# Nanobody mutations against a bacterial lipocalin-like domain-containing protein

Target, a bacterial lipocalin-like domain-containing protein: MNKSEKAVLGAWRITDMEVWDADYFDSEVPAHITLRDDLTGAFQFGLVQGDIDARVGGVGGVALVEFSWSGFDENDPMSGRGWLEVTGDQAQGRIFIHLGDDSAFTAVRAG

Starting nanobody (both chains numbered sequentially): EVQLVESGGGVVQPGGSLRLSCAASGSTSDFFFAAWYRQAPGKQRELVALIFANGGTFSADSVKGRFTISRVNAKDTVYLQMNSLRPEDTALYYCYMDDADPSSNNHYWGQGTLVTVSS

Predicted complex (target, then binder):
Amino acid sequence: MNKSEKAVLGAWRITDMEVWDADYFDSEVPAHITLRDDLTGAFQFGLVQGDIDARVGGVGGVALVEFSWSGFDENDPMSGRGWLEVTGDQAQGRIFIHLGDDSAFTAVRAG
Amino acid sequence: EVQLVESGGGVVQPGGSLRLSCAASGSTSDFFFAAWYRQAPGKQRELVALIFANGGTFSADSVKGRFTISRVNAKDTVYLQMNSLRPEDTALYYCYMDDADPSSNNHYWGQGTLVTVSS
Repeated sequence: MNKSEKAVLGAWRITDMEVWDADYFDSEVPAHITLRDDLTGAFQFGLVQGDIDARVGGVGGVALVEFSWSGFDENDPMSGRGWLEVTGDQAQGRIFIHLGDDSAFTAVRAG
Repeated sequence: EVQLVESGGGVVQPGGSLRLSCAASGSTSDFFFAAWYRQAPGKQRELVALIFANGGTFSADSVKGRFTISRVNAKDTVYLQMNSLRPEDTALYYCYMDDADPSSNNHYWGQGTLVTVSS
């Protein structure tokens, strides 16, 4: 596993989102994204949750994660894509719901 | 099987302090998140404080400077130190933990411990 891949693994706490406030994105569980060493993962914010399939690249000390996901908004099947740019213990990105909303987010390393 | 047991709730006057405890039984030696949520009558549940596996913390704006979350690694116990309590802090307080193995996607909740702040 290369340096960029190792840099993105683990749990990320979502600290802010463009479209939703904390009353929503922390309503069910603490909002988060996780990435495993096989580059699968999961996220949840509010009622939106998904399983992640990721690819990692990057240059100049910045790791870029690009992913697709499938999951649910409560009971409604959903899918989409997103990206996460990691610098040290900080991250920013955007998550897209297929045929739906998209939102920027920020995150910090939680473990 | 993981079970979370909260304790430390009770009745206290405004300005007082309480320390809530949450003990995990079972195989939870590591977690990504541990947290305290609260729910007042007629209101939605809200995140109060959060501690990460790496020791970082978050507190809701309504409790910043008054509540402190902490962890005792040797005992799988999470605490909420609640100081300068106010009547609006009256709620049922729930412990939450997320398993360190995300492939199982396990989220654990306690039964809750009641905190009442009244004069």

The structures here were computed, not measured, so every effect on binding is a prediction.

## Candidate 1

F33Y/L50Y/F52Y/S103V, spanning all three CDRs, ranked far below the starting design. The binder's F33, L50 and F52 had all packed against target R13, while S103 grazed R36. The mutant had no reliable pose. The tyrosines may have crowded that shared surface, but no single mutation could be blamed.

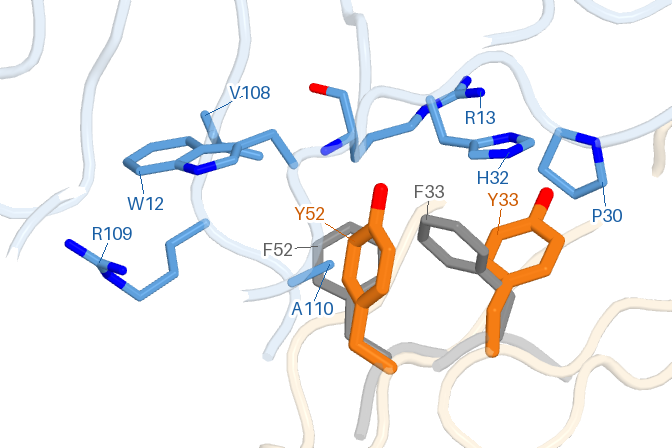
F52Y and F33Y overlaid on the earlier pose near target R13, H32 and A110, with old side chains gray, new ones orange and target residues blue. In every panel, a dashed line is a polar contact in that particular model; the text goes by what most predictions agree on, which may be fewer bonds.

## Candidate 2

F52L, in CDR2, increased predicted affinity and became the incumbent. Leucine kept phenylalanine's packing on target R13 and A110 but gave up V108. A smaller, flexible hydrophobe perhaps fitted more easily between the arginine's aliphatic stem and the alanine.

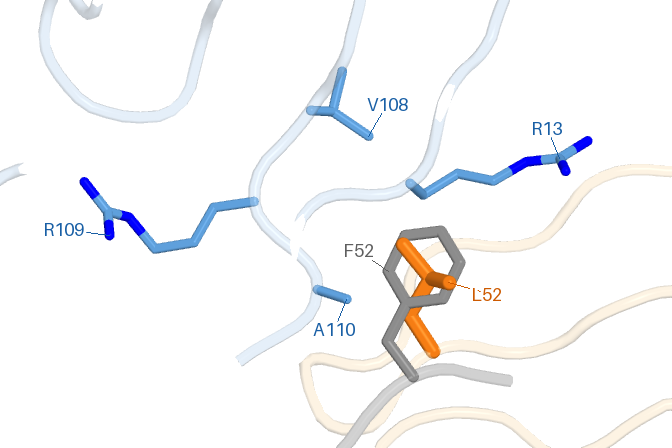
F52L beside target R13, V108 and A110.

## Candidate 3

F32S/L50I/N54V/S103T ranked higher and was carried forward. In CDR1, serine only brushed target A11 and G111, where phenylalanine had packed. In CDR2, I50 retained leucine's contacts with target R13 and P30. V54 lost asparagine's hydrogen bond to the R109 backbone, but kept the main-chain bond to A110 and packed against that residue. T103 stayed peripheral in CDR3. Nonpolar packing at 54 may have helped, though the gain belonged to the set.

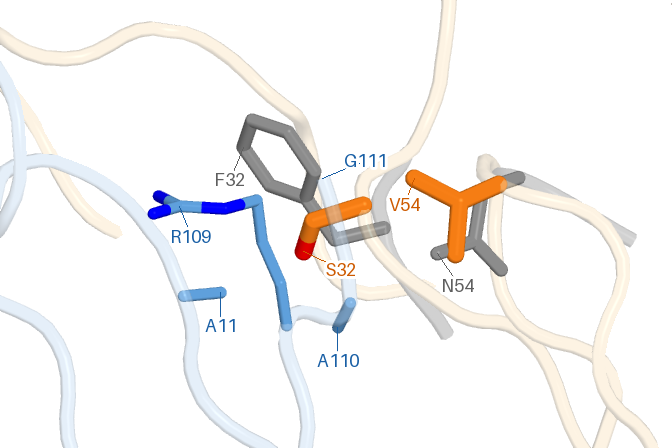
N54V and F32S near target A11, R109, A110 and G111.

## Candidate 4

With F58V in CDR2, the nanobody was much less likely to bind, by the model. Phenylalanine had only grazed target R13, and valine made no lasting contact. Binder N105 also lost its packing on target T34. These modest changes did not explain so large a drop.

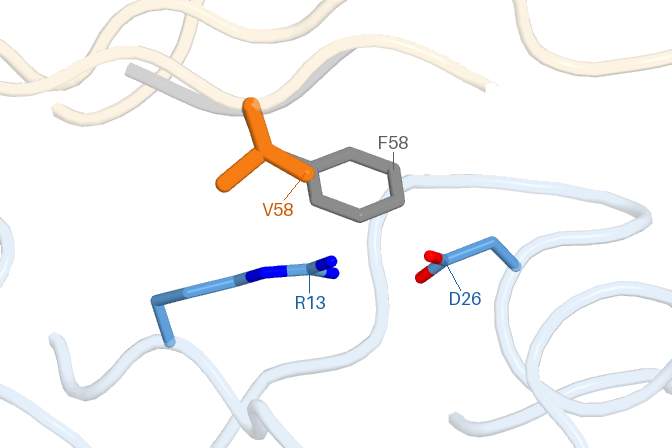
F58V with target R13 and D26.

## Candidate 5

Predicted affinity increased with F33I in CDR1, making this the incumbent. Phenylalanine had lain against target A11, P30 and H32; isoleucine kept P30 and took up R13 and A110. The compact branched chain seemed to suit the patch already used by binder I50 and L52. Elsewhere, binder P102 gained a backbone hydrogen bond to target R36, while Y37 and N105 lost their packing on target E28 and T34, respectively.

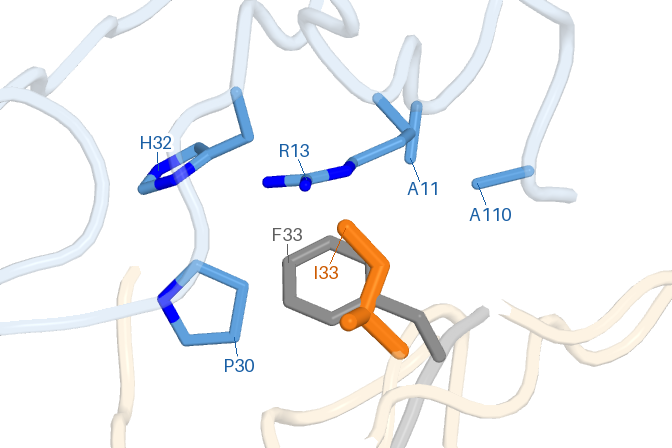
F33I among target A11, R13, P30, H32 and A110.

## Candidate 6

V54W, in CDR2, sharply decreased predicted affinity. Tryptophan still packed on target A110 and bonded to the R109 backbone, but the main-chain hydrogen bond to A110 disappeared, as did binder I33's contact with target R13. The bulky ring probably disturbed the close approach of the two backbones.

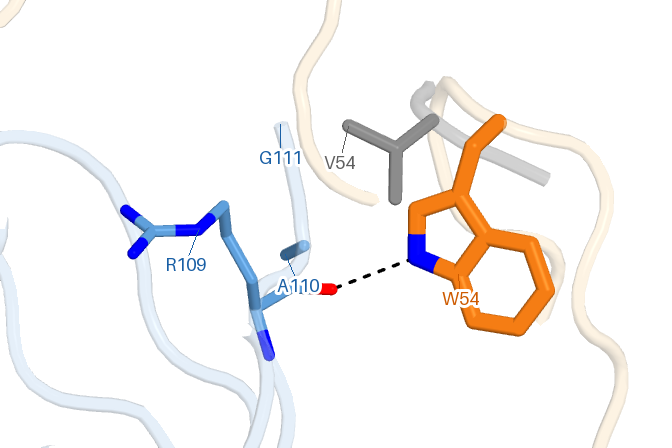
V54W beside target R109, A110 and G111.

## Candidate 7

S32N/I33V/L52F/N105T, across the three CDRs, ranked much lower. The nanobody adopted a different pose, with N32 hydrogen-bonded to target H32 and T34, V33 against H32, F52 on A11, H32, T34 and A110, and T105 on Q49 and F72. Neither 33 nor 52 still packed on target R13, and the new contacts apparently did not compensate.

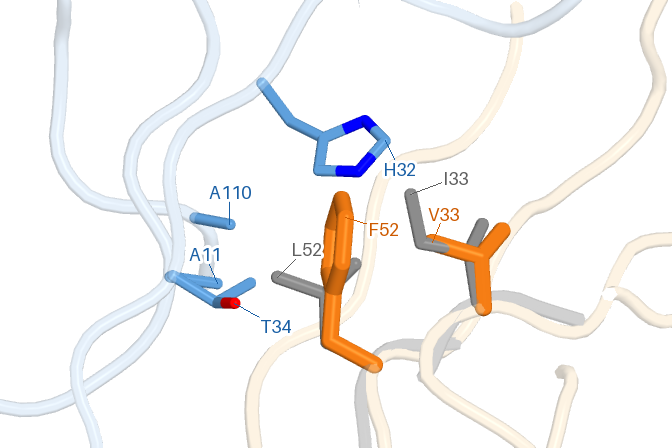
L52F and I33V near target A11, H32, T34 and A110, with the old binder overlaid on the new pose.

## Candidate 8

For H107Q in CDR3, predicted affinity was far lower. Histidine had skimmed target H32, and glutamine skimmed both V29 and H32. However, binder I33 lost its packing on target R13, and P102 its bond to R36. The effect may have been indirect, with histidine helping to shape the loop.

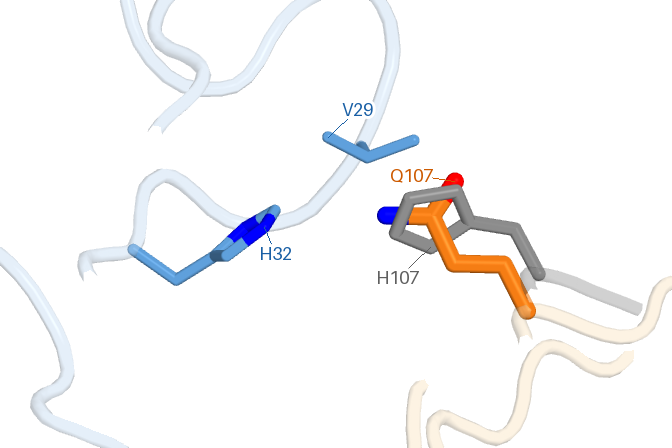
H107Q near target V29 and H32.

## Candidate 9

F58L left the nanobody far less likely to bind, by the model. In this incumbent, the CDR2 phenylalanine packed on target R13, T15 and V108, whereas leucine held no stable contact. The pose shifted, and binder I50 came off target R13 and P30. Since valine had also fared poorly, the ring's reach and flat face seemed to matter beyond hydrophobicity.

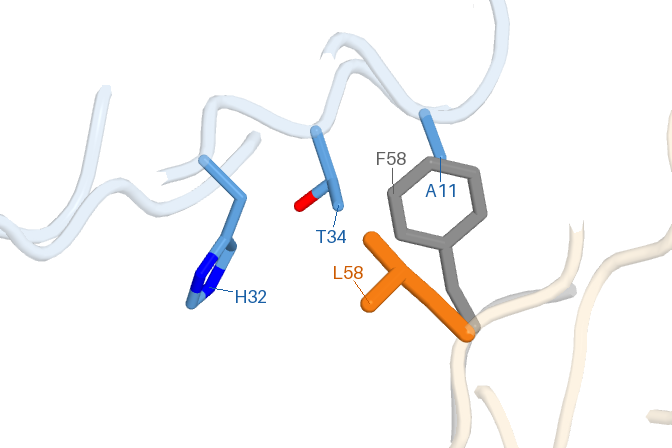
F58L with target A11, H32 and T34, the old binder overlaid on the new pose.

## Candidate 10

Predicted affinity decreased steeply with L52S in CDR2. Serine kept leucine's contact with target A110 but not R13, and binder V54 lost its main-chain bond to A110. Shrinking phenylalanine to leucine had helped, but serine was probably too short and polar to bridge the site.

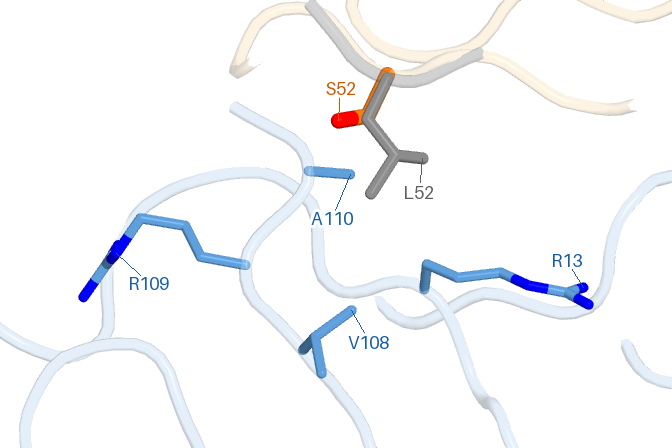
L52S beside target R13 and A110.

## Candidate 11

Y96Q, at the base of CDR3, ranked far below the incumbent. Tyrosine had covered V29 and P30 in a target loop; with glutamine, no dependable pose emerged. A flexible amide was presumably a poor partner for those nonpolar side chains.

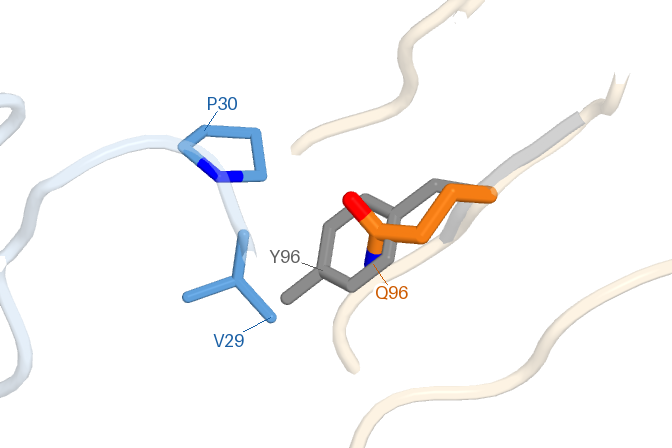
Y96Q overlaid on the earlier pose at target V29 and P30.

## Candidate 12

Y96L, at the same position, gave much lower predicted affinity. Leucine retained target V29 but lost P30, and binder I33 lost target R13. Aromatic rings stack well on proline, which could explain why neither leucine nor glutamine substituted for tyrosine.

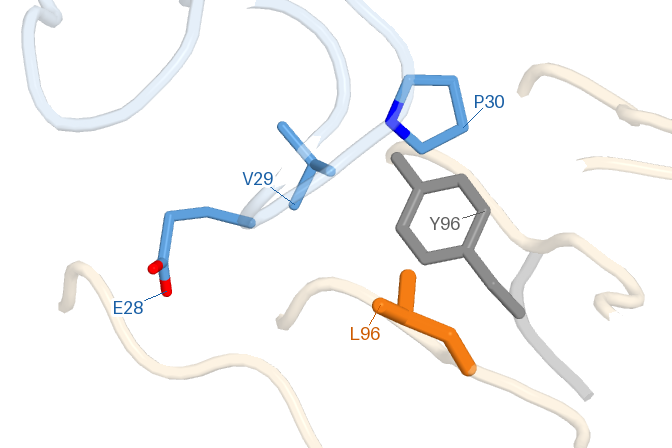
Y96L beside target E28, V29 and P30.

## Candidate 13

By the model, S104D in CDR3 made binding much less likely. Serine had lightly touched target R36, but aspartate formed no salt bridge or other persistent contact. The pose shifted, and binder I33 left target R13. Repulsion from target D37 was one possible cause, though the contacts did not establish it.

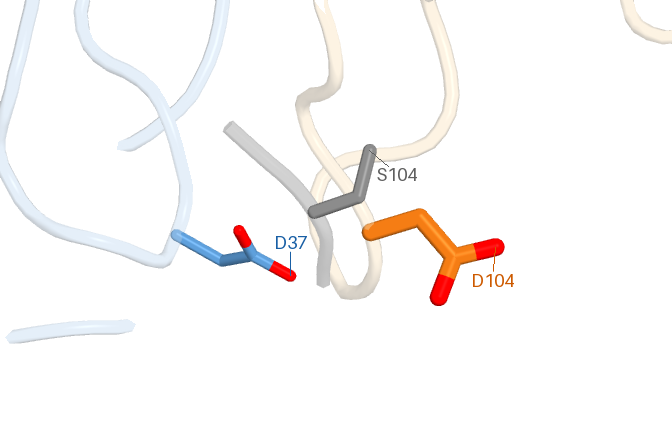
S104D and target D37, with the old binder overlaid on the new pose.

## Candidate 14

I50Y, in CDR2, caused a large decrease in predicted affinity. Isoleucine had packed on target R13 and P30, and tyrosine yielded no trustworthy pose. Leucine had also been accommodated here, suggesting room for an aliphatic chain but not a long ring.

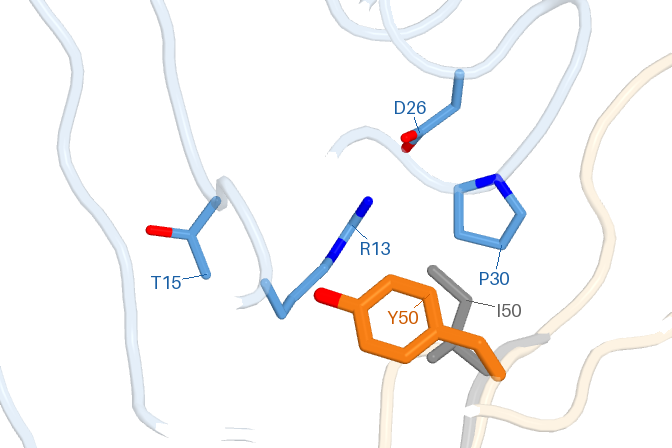
I50Y overlaid on the earlier pose among target R13, T15, D26 and P30.

## Candidate 15

The CDR2 mutation V54M ranked much lower. Valine had packed and bonded at target A110, but the methionine mutant could not be placed with confidence. Taken with tryptophan, this suggested that the site preferred short side chains such as valine or the original asparagine.

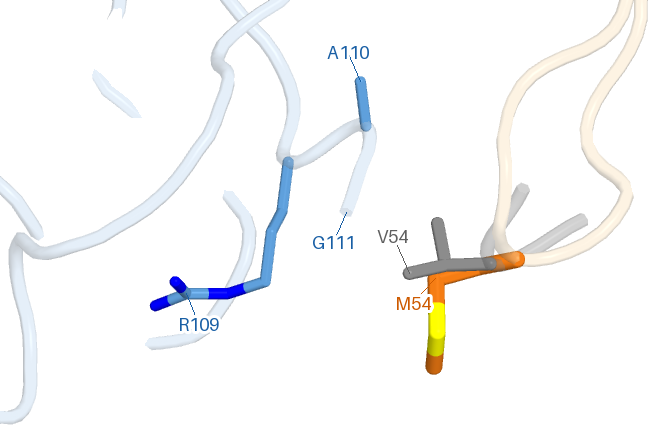
V54M overlaid on the earlier pose beside target R109, A110 and G111.

## Candidate 16

With L52D/D99E/S104D/N105S, predicted affinity was far lower. No convincing pose remained. L52 in CDR2 had packed on target R13 and A110, while the three CDR3 residues had made glancing contacts at most. Charge at 52 may have been costly even beside an arginine, but S104D alone had already produced a large drop.

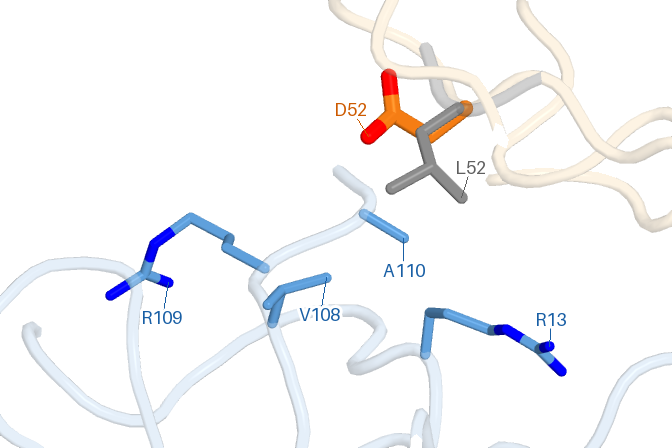
L52D overlaid on the earlier pose near target R13 and A110.

## What the target wants

Candidate 5 was the best overall. It carried F32S/F33I/L50I/F52L/N54V/S103T and ranked far above the start, with a confidently predicted interface.

Final nanobody: EVQLVESGGGVVQPGGSLRLSCAASGSTSDFSIAAWYRQAPGKQRELVAIILAVGGTFSADSVKGRFTISRVNAKDTVYLQMNSLRPEDTALYYCYMDDADPTSNNHYWGQGTLVTVSS

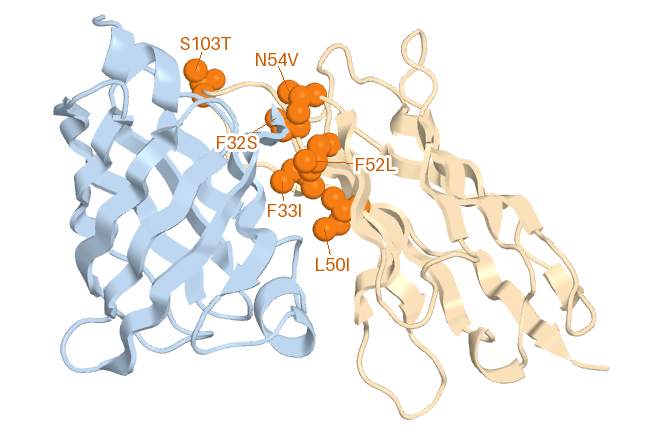
The whole final complex, with the target pale blue, the binder pale orange and side chains differing from the start as orange spheres.

The predictions favored branched aliphatic residues at binder positions 33, 50 and 52, covering the target's R13, P30 and A110. They also favored a short side chain at 54, with the main chain of 53 and 54 bonded to target A110. Aromatic residues were preferred at 58, against target R13, T15 and V108, and at 96, against V29 and P30. Framework Y37, R45 and L47 engaged the target's D26–P30 stretch, although they were never varied.

The changes to avoid, by the model, were tyrosine at 50, serine at 52, long or bulky residues at 54, and loss of the ring at 58 or 96. Even at the lightly contacting edge of CDR3, the predictions favored serine over aspartate at 104 and histidine over glutamine at 107.